Shaping an antibody Fv against a bacterial DUF2442 protein

The starting design is an antibody Fv that sits across helices, strands and loops of a bacterial DUF2442 domain-containing protein, touching it with both variable domains, VH and VL.

Target: MNSLLKTPWVQVVEVIPLSGLRLKVRLTNGQELTLNLEPLIESRDAYWRLRQERYFRQVSIDPIGGICWPEGEDLAPDGLERYVYQ

Starting design: VH: QVQLPESGPRLVKPSETLSLTCSVSGESISNDIYIWTWIRQHPGKGLEWIGNIFNSGNTDYSPSLKTRLTISIDTSKNQFYLRLNSATAADTAVYYCARRTTGFRPTLRSPETSVVWGQGTTVTVSS VL: DIVMTQSPLSLPVTPGEPASISCRSSQSLLQKNGYTYFDWYLQKPGQSPQLLIYLVSYRASGVPDRFSGSGSGTYFTLKISRVEAEDVGVYYCMQDTHDPPTFGQGTKVEIK

Modelled complex:
């Protein structure tokens, strides 16, 4: 069973919310990224709570290394690079 | 060391505007990890959250105050402000500014919280 | 608005003995991510409030380990294992789980 686990994938180990719906993240591979999530959040109805900056700042890391918020919003840790540019 | 002195008139007449300034020293208010907050403490009663502002310009206001309330920020002066219109005796309180942060360095794999409070300034609303 | 109700409102203490303060919320503070944004503050005489405990049970920087927090849902407790003279002041619980943030009415701790 455990031998079927894939090579450890990249996980978020630190997340710091910034103004303007941005996150500073550090990954298990040593990368540090500053993410601009405003385009994603504004384009998705499911993310309506994240448009409230006080709520956005209650971001955390789930047990599998993804980014999550109190009411169940989440981002997978892979592919976060696509949010680095404005 | 970060300090958050509050300033403004100590006596405000009913129906006039209560205006306060929080002057941030020891750190730049342009640092965008912080939430800039106003809280007040009523005589013989507890604390009440008034509202906050972010460097984005976005604000959150207490529902009970929002029709009279404006919070603003001036990064060039390293200050943020409280304006509460149409003051009444119920607005008599000690007013605090505060700096809050979350999500910084979760070494225990949890969010962290820190808060720095100003010294407080007493405002009396009286004729 | 979520009402936070503290008990007791006045707590005379003897140094060296344990003390306990409770706080009850009018709604559950559980959230899907498993964190509860619930804090304890201490306001010592003549001072501004200071953060004591955050996220129910985490001590803020510089807070002695005689302070502990616990609870879940609607009921939360702050315990002081051995009260010291410097622990006098007004203790406030606060929730930031639901908008707006709200405080309890305070518990005044004083030496009897």
């Amino acid at each position: 069973m455990n031998s079927l686990l894939k090579t450890p994938w990249v996980q978020v180990v630190e997340v710091i919310p910034l103004s303007g719906l941005r996150l500073k993240v550090r990954l298990t591979n040593g990368q540090e990224l500053t993410l601009n999530l405003e385009p994603l959040i504004e384009s998705r109805d499911a993310y309506w709570r994240l448009r409230q900056e006080r709520y956005f700042r209650q971001v955390s890391i789930d047990p599998i290394g993804g980014i999550c918020w109190p009411e169940g919003e989440d981002l997978a840790p892979d592919g976060l690079e696509r949010y680095v540019y404005q | 060391q970060v300090q958050l002195p509050e300033s403004g008139p100590r006596l405000v007449k009913p129906s006039e505007t209560l205006s306060l300034t929080c002057s941030v020293s020891g750190e730049s208010i342009s640092n965008d990890i912080y939430i800039w907050t106003w809280i007040r403490q009523h005589p013989g009663k507890g604390l009440e959250w008034i509202g906050n502002i972010f460097n984005s310009g976005n604000t959150d206001y207490s529902p009970s105050l929002k029709t009279r309330l404006t919070i603003s920020i001036d990064t060039s002066k390293n200050q943020f402000y409280l304006r509460l219109n149409s003051a009444t005796a119920a607005d008599t309180a000690v007013y605090y500014c505060a700096r809050r942060t979350t999500g910084f360095r979760p070494t225990l794999r949890s969010p962290e919280t820190s808060v720095v409070w100003g010294q407080g300034t007493t405002v009396t609303v009286s004729s | 608005d979520i009402v936070m109700t503290q008990s007791p409102l006045s707590l005379p203490v003897t140094p060296g003995e344990p003390a306990s303060i409770s706080c009850r919320s009018s709604q559950s503070l559980l959230q899907k991510n498993g964190y509860t944004y619930f804090d304890w503050y201490l306001q010592k005489p003549g001072q501004s409030p200071q953060l004591l405990i955050y996220l129910v049970s985490y001590r803020a920087s510089g807070v002695p380990d005689r302070f502990s927090g616990s609870g879940s849902g609607t009921y939360f407790t702050l315990k002081i294992s051995r009260v010291e003279a410097e622990d006098v002041g007004v203790y406030y619980c606060m929730q930031d789980t639901h908008d707006p943030p709200t405080f309890g009415q305070g518990t005044k701790v004083e030496i009897k």

All structures here are computed, and every verdict on binding is a prediction drawn from the modeled interface, not a measurement. Numbering runs sequentially along each chain. Binder residues carry the prefix VH or VL, and all others belong to the target.

The target's helical Arg54 forms salt bridges with VL Asp96 and VL Asp99, while VH CDR2 covers Glu53, Arg54 and Arg57. VH CDR1 meets Leu18, Ser19 and Arg22, VH CDR3 reaches Glu14, and VL CDR1 lies against the loop bearing Pro70 and Glu71. Each candidate is built from and compared with the working design, the best so far.

The first candidate is VH p.Asp32Tyr/p.Arg105Asn. VH Asp32 pairs with Arg22, rests against Leu18 and Ser19, and hydrogen-bonds through its backbone to Ser19 and Arg57; VH Arg105 pairs with Glu14. Predicted binding is much weaker, and the model finds no reliable pose. Losing two salt bridges is a plausible cause, though the changes cannot be judged separately here.

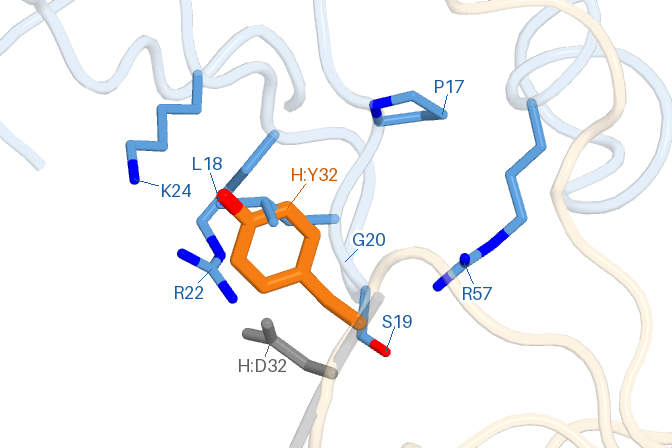
VH p.Asp32Tyr overlaid on the earlier pose near Leu18, Ser19 and Arg22, with the old side chain gray, the new one orange and target residues blue. Only one of the repeated predictions is pictured each time, with dashes for its possible hydrogen bonds; the text follows the consensus of the predictions, so the two can differ.

In VH p.Ile33Thr/VL p.Tyr35His, the original isoleucine contacts Ile16 and bonds through its backbone to Arg57, and the tyrosine rests on Ser60. The pair comes out behind in the prediction. The threonine keeps its predecessor's contacts and adds Leu18, but the histidine only grazes Ser60. Reduced nonpolar surface at either site may be responsible.

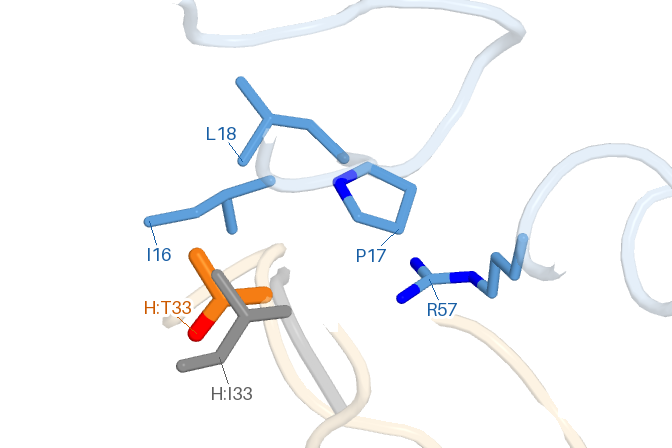
VH p.Ile33Thr beside target Ile16, Leu18 and Arg57.

VH p.Phe104Leu replaces a CDR3 ring that just brushes Val15. The change is predicted to diminish binding. The leucine settles against Ile16, while VH Pro106 leaves Glu14 and VH Arg109 approaches the like-charged Arg26, so a shift of the loop may be the cost.

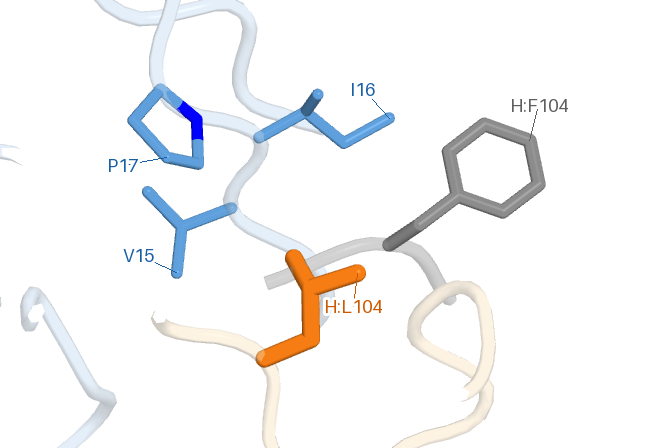
VH p.Phe104Leu near target Val15 and Ile16, with the old binder overlaid on the new pose.

VL p.Lys32Tyr alters a residue that lies against Glu71 and shares a backbone hydrogen bond with Pro70. It is predicted to destabilize the complex severely, and no dependable pose emerges. A flexible, positive side chain probably suits this acidic spot better than a bulky ring.

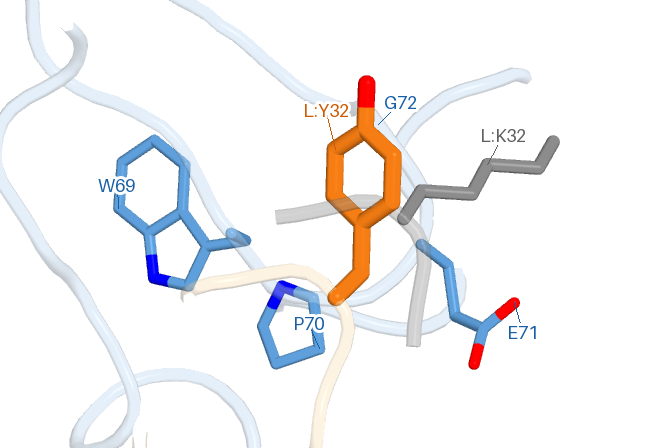
VL p.Lys32Tyr beside target Trp69, Pro70 and Glu71.

VH p.Asp32Glu lengthens the partner of Arg22 by one carbon. Predicted binding is essentially unchanged, and the aspartate stays. Glutamate preserves the salt bridge and still hydrogen-bonds to Ser19, suggesting some latitude in length.

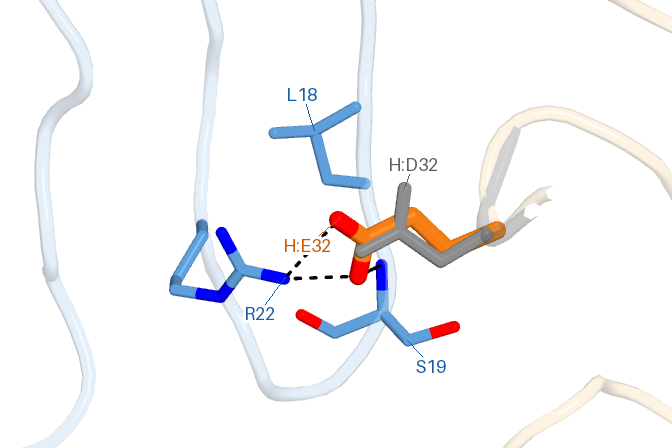
VH p.Asp32Glu with target Leu18, Ser19 and Arg22.

VL p.Gln31Ala trims a side chain that touches Pro70 and hydrogen-bonds to Glu71. This candidate comes out ahead in the prediction and becomes the working design. Alanine keeps only the Pro70 contact, but its neighbors rearrange: VL Tyr37 moves from Gln58 to Pro70, VL Asn33 trades its Ser60 bond for contact with Cys68, and VL Tyr35 bonds to the Ile61 backbone. The smaller residue seems to let the loop seat better.

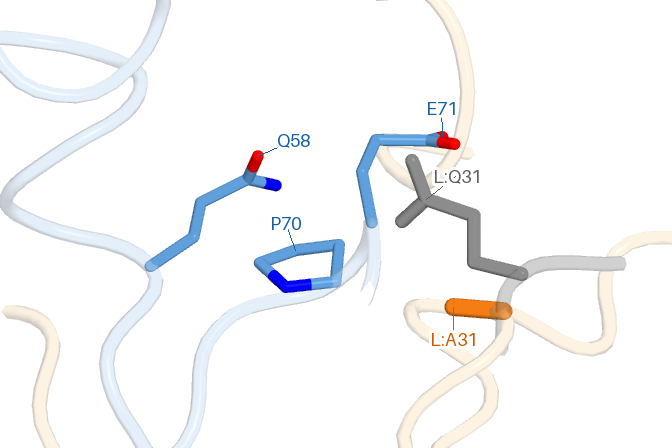
VL p.Gln31Ala near target Gln58, Pro70 and Glu71.

VH p.Phe54Ser/p.Ser56Tyr moves the aromatic ring along CDR2. The phenylalanine covers Glu53, Arg54 and Arg57, and the original serine bonds to Glu53. Predicted binding is much stronger, and both changes are carried forward. VH Ser54 touches only Glu53, while VH Tyr56 lies over Ser19 and Gly20 and hydrogen-bonds to Arg22. VH Ile35, VH Trp49 and VH Asp60 gain contacts with Glu53, Arg54 and Gln52, respectively. Less bulk against the helix and a new hold on the loop may both contribute.

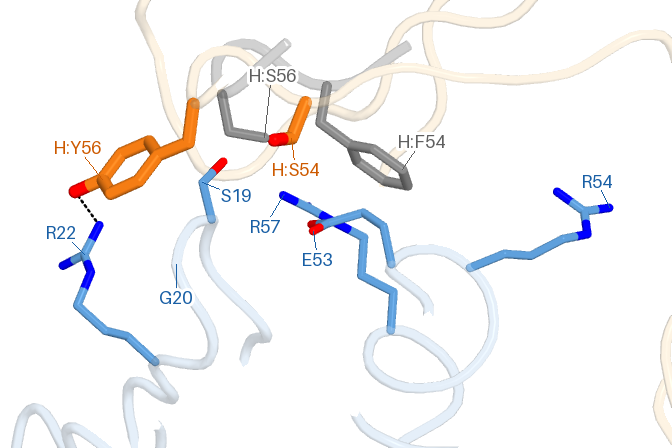
VH p.Phe54Ser/p.Ser56Tyr among target Ser19, Gly20, Arg22, Glu53, Arg54 and Arg57.

Next is VH p.Ile33Leu/p.Pro106Met. The isoleucine bonds through its backbone to Arg57, and the proline sits on Val13 and Glu14. Together the changes are predicted to diminish binding. Leucine adds Leu18, and methionine reaches Ile61 and makes a backbone bond with Val13. However, VH Tyr56 loses its bond to Arg22 and VH Arg105 nears Arg26, which may outweigh those gains.

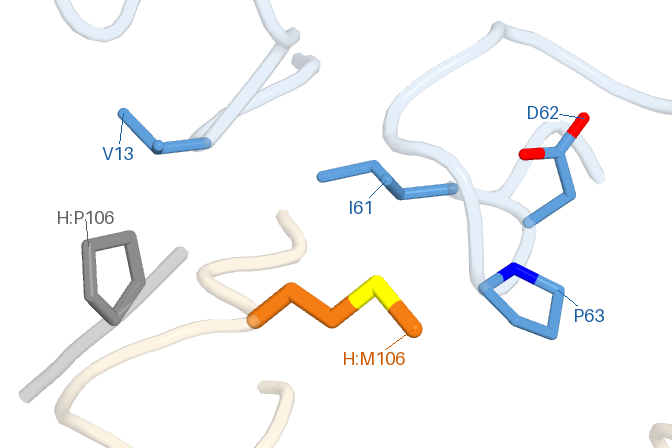
VH p.Pro106Met near target Val13 and Ile61, with the old binder overlaid on the new pose.

VH p.Asp32Asn exchanges the carboxylate facing Arg22 for a neutral amide. The candidate falls far behind in the prediction, without a trustworthy pose. Because the shape is nearly identical, the missing charge is the likeliest cause.

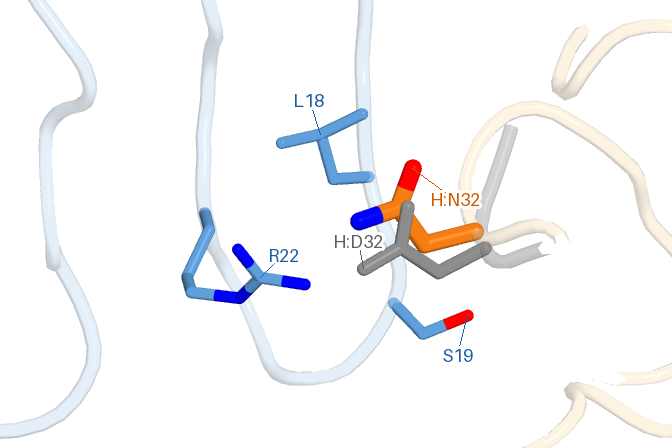
VH p.Asp32Asn overlaid on the earlier pose near target Leu18, Ser19 and Arg22.

VH p.Asp32Thr puts a branched hydroxyl side chain at the same site beside Ser19 and Arg22. Predicted binding is far weaker, with the pose again unresolved. Of the replacements tried here, only glutamate holds up, which points to a need for negative charge.

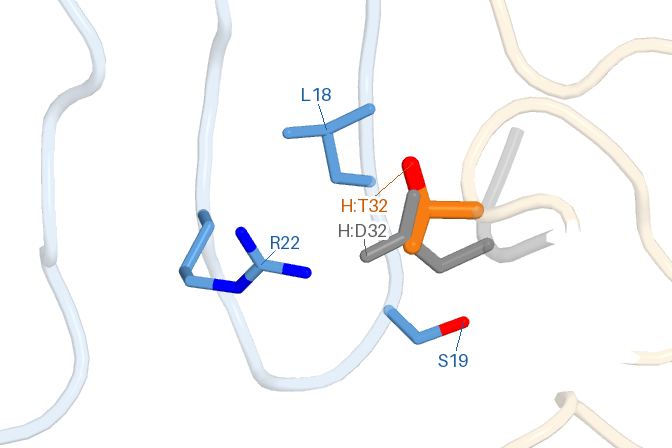
VH p.Asp32Thr overlaid on the earlier pose near target Leu18, Ser19 and Arg22.

VH p.Arg100Glu reverses the charge of a CDR3 residue with no consistent target contact. It is predicted to stabilize the complex and joins the working design. The glutamate forms a salt bridge with Arg54, which also gains a hydrogen bond from VH Asn52, although VH Thr102 and VL Asp96 lose bonds to Arg57 and Gln58, respectively. Attraction to Arg54 probably replaces a repulsion.

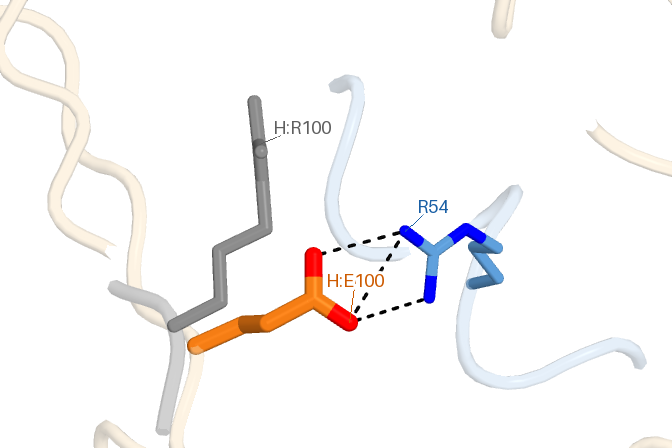
VH p.Arg100Glu and target Arg54.

VH p.Arg105Tyr replaces the salt-bridge partner of Glu14. The prediction stays about level, so the arginine remains. Tyrosine lies against Glu14 and Ile16, and this packing apparently makes up for the lost ion pair.

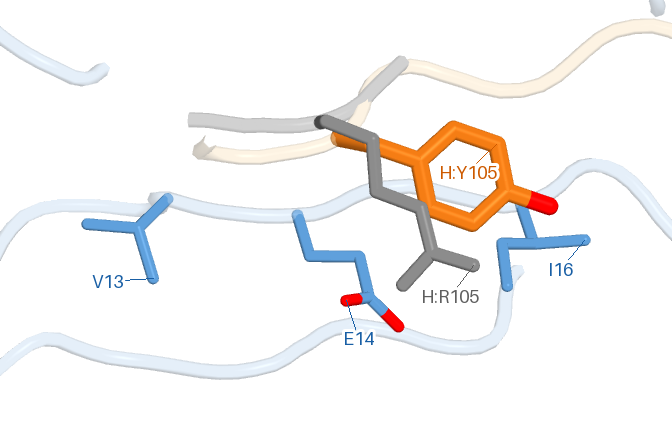
VH p.Arg105Tyr beside target Val13, Glu14 and Ile16.

VH p.Asn52Glu puts an acid in place of an amide that hydrogen-bonds to Arg54. Predicted binding is weaker. A salt bridge does form, but VH Asn58 loses its bond to the Arg51 backbone, VH Asp60 leaves Gln52, and VH Asp32 packs less on Ser19. With acidic partners already around Arg54, another may crowd the site.

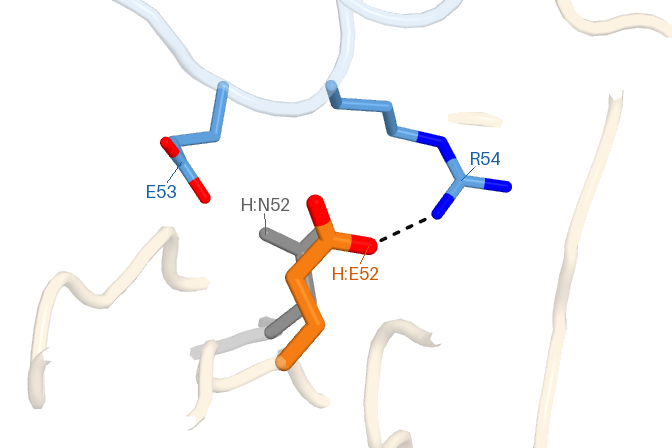
VH p.Asn52Glu with target Glu53 and Arg54.

VH p.Phe104Leu/VL p.Tyr35Val shrinks two aromatic residues that touch Ser60. The phenylalanine now also contacts Val15 and Ile61, with a backbone bond to Val15. Predicted binding is about the same, and neither change is kept. Leucine retains Ser60, valine scarcely reaches it, and the VH Arg105 salt bridge disappears. These contacts do not explain why the leucine, costly earlier, is tolerated in this combination.

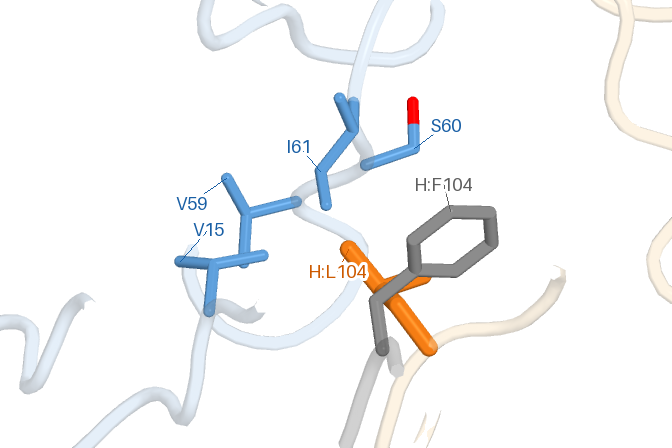
VH p.Phe104Leu near target Val15, Ser60 and Ile61.

VL p.Asn33Ser shortens a residue that rests on Trp69 and Pro70 and shares a backbone bond with the latter. The prediction hardly moves, and asparagine is retained. Serine gives up Trp69 but keeps both interactions with Pro70, which are probably the more important ones.

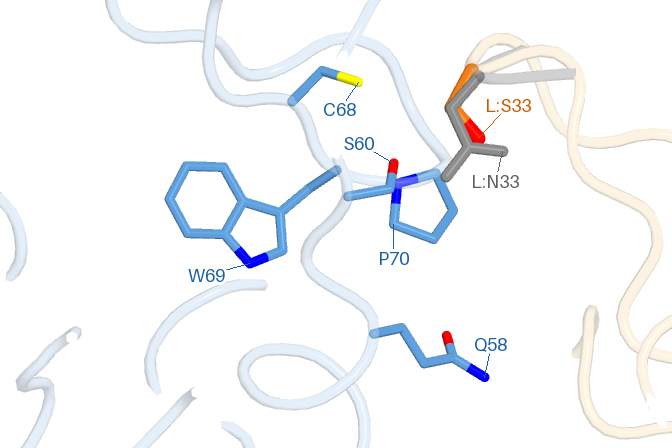
VL p.Asn33Ser near target Trp69 and Pro70.

In VH p.Asp60Val/p.Arg105Gly, the aspartate touches Gln52 and Glu53 and bonds to the backbone of Glu53 and Arg54, while the arginine pairs with Glu14. This pair is predicted to destabilize the complex. Valine keeps only Gln52, glycine makes just glancing contacts, and VH Tyr56 loses its bond to Arg22. Either change could be responsible, since valine's side chain cannot hydrogen-bond and glycine offers neither charge nor bulk.

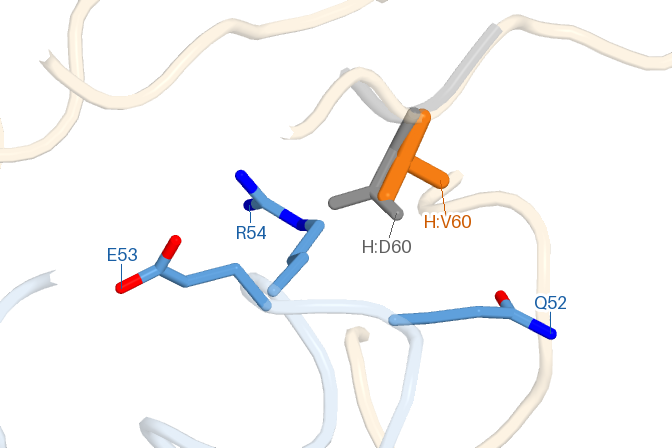
VH p.Asp60Val beside target Gln52, Glu53 and Arg54.

VH p.Pro106Tyr replaces a proline resting on Val13. Predicted binding is comparable, and the proline stays. Tyrosine keeps the contact and adds a backbone bond to Val13, so the site seems to have room for a ring without rewarding one.

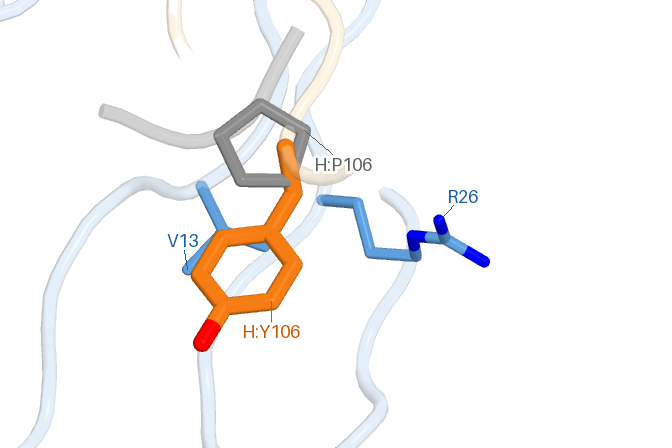
VH p.Pro106Tyr near target Val13 and Arg26.

The best design overall combines VH p.Phe54Ser/p.Ser56Tyr/p.Arg100Glu with VL p.Gln31Ala. Its interface is modeled with confidence, and its predicted binding is much stronger than that of the start.

Final design: VH: QVQLPESGPRLVKPSETLSLTCSVSGESISNDIYIWTWIRQHPGKGLEWIGNISNYGNTDYSPSLKTRLTISIDTSKNQFYLRLNSATAADTAVYYCARETTGFRPTLRSPETSVVWGQGTTVTVSS VL: DIVMTQSPLSLPVTPGEPASISCRSSQSLLAKNGYTYFDWYLQKPGQSPQLLIYLVSYRASGVPDRFSGSGSGTYFTLKISRVEAEDVGVYYCMQDTHDPPTFGQGTKVEIK

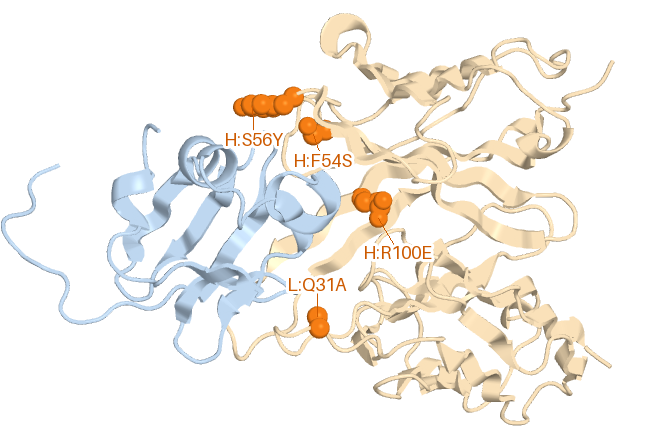
The whole final complex, with the target pale blue, the binder pale orange and the side chains that differ from the start as orange spheres.

For this target, the predictions favor acidic partners for two arginines: aspartate or glutamate at VH 32 for Arg22, and glutamate at VH 100, alongside VL Asp96, for Arg54. In VH CDR2 they favor serine at 54 together with tyrosine at 56, a neutral amide at 52 and, less certainly, aspartate at 60. Against the Pro70 loop they prefer a small residue at VL 31 and lysine at VL 32, with room for asparagine or serine at VL 33. The Val13 and Glu14 edge is more permissive, accepting arginine or tyrosine at VH 105 and proline or tyrosine at VH 106, while phenylalanine is the safer choice at VH 104. They argue against a neutral residue at VH 32, tyrosine at VL 32, an extra acid at VH 52, and new contacts gained at the expense of established hydrogen bonds.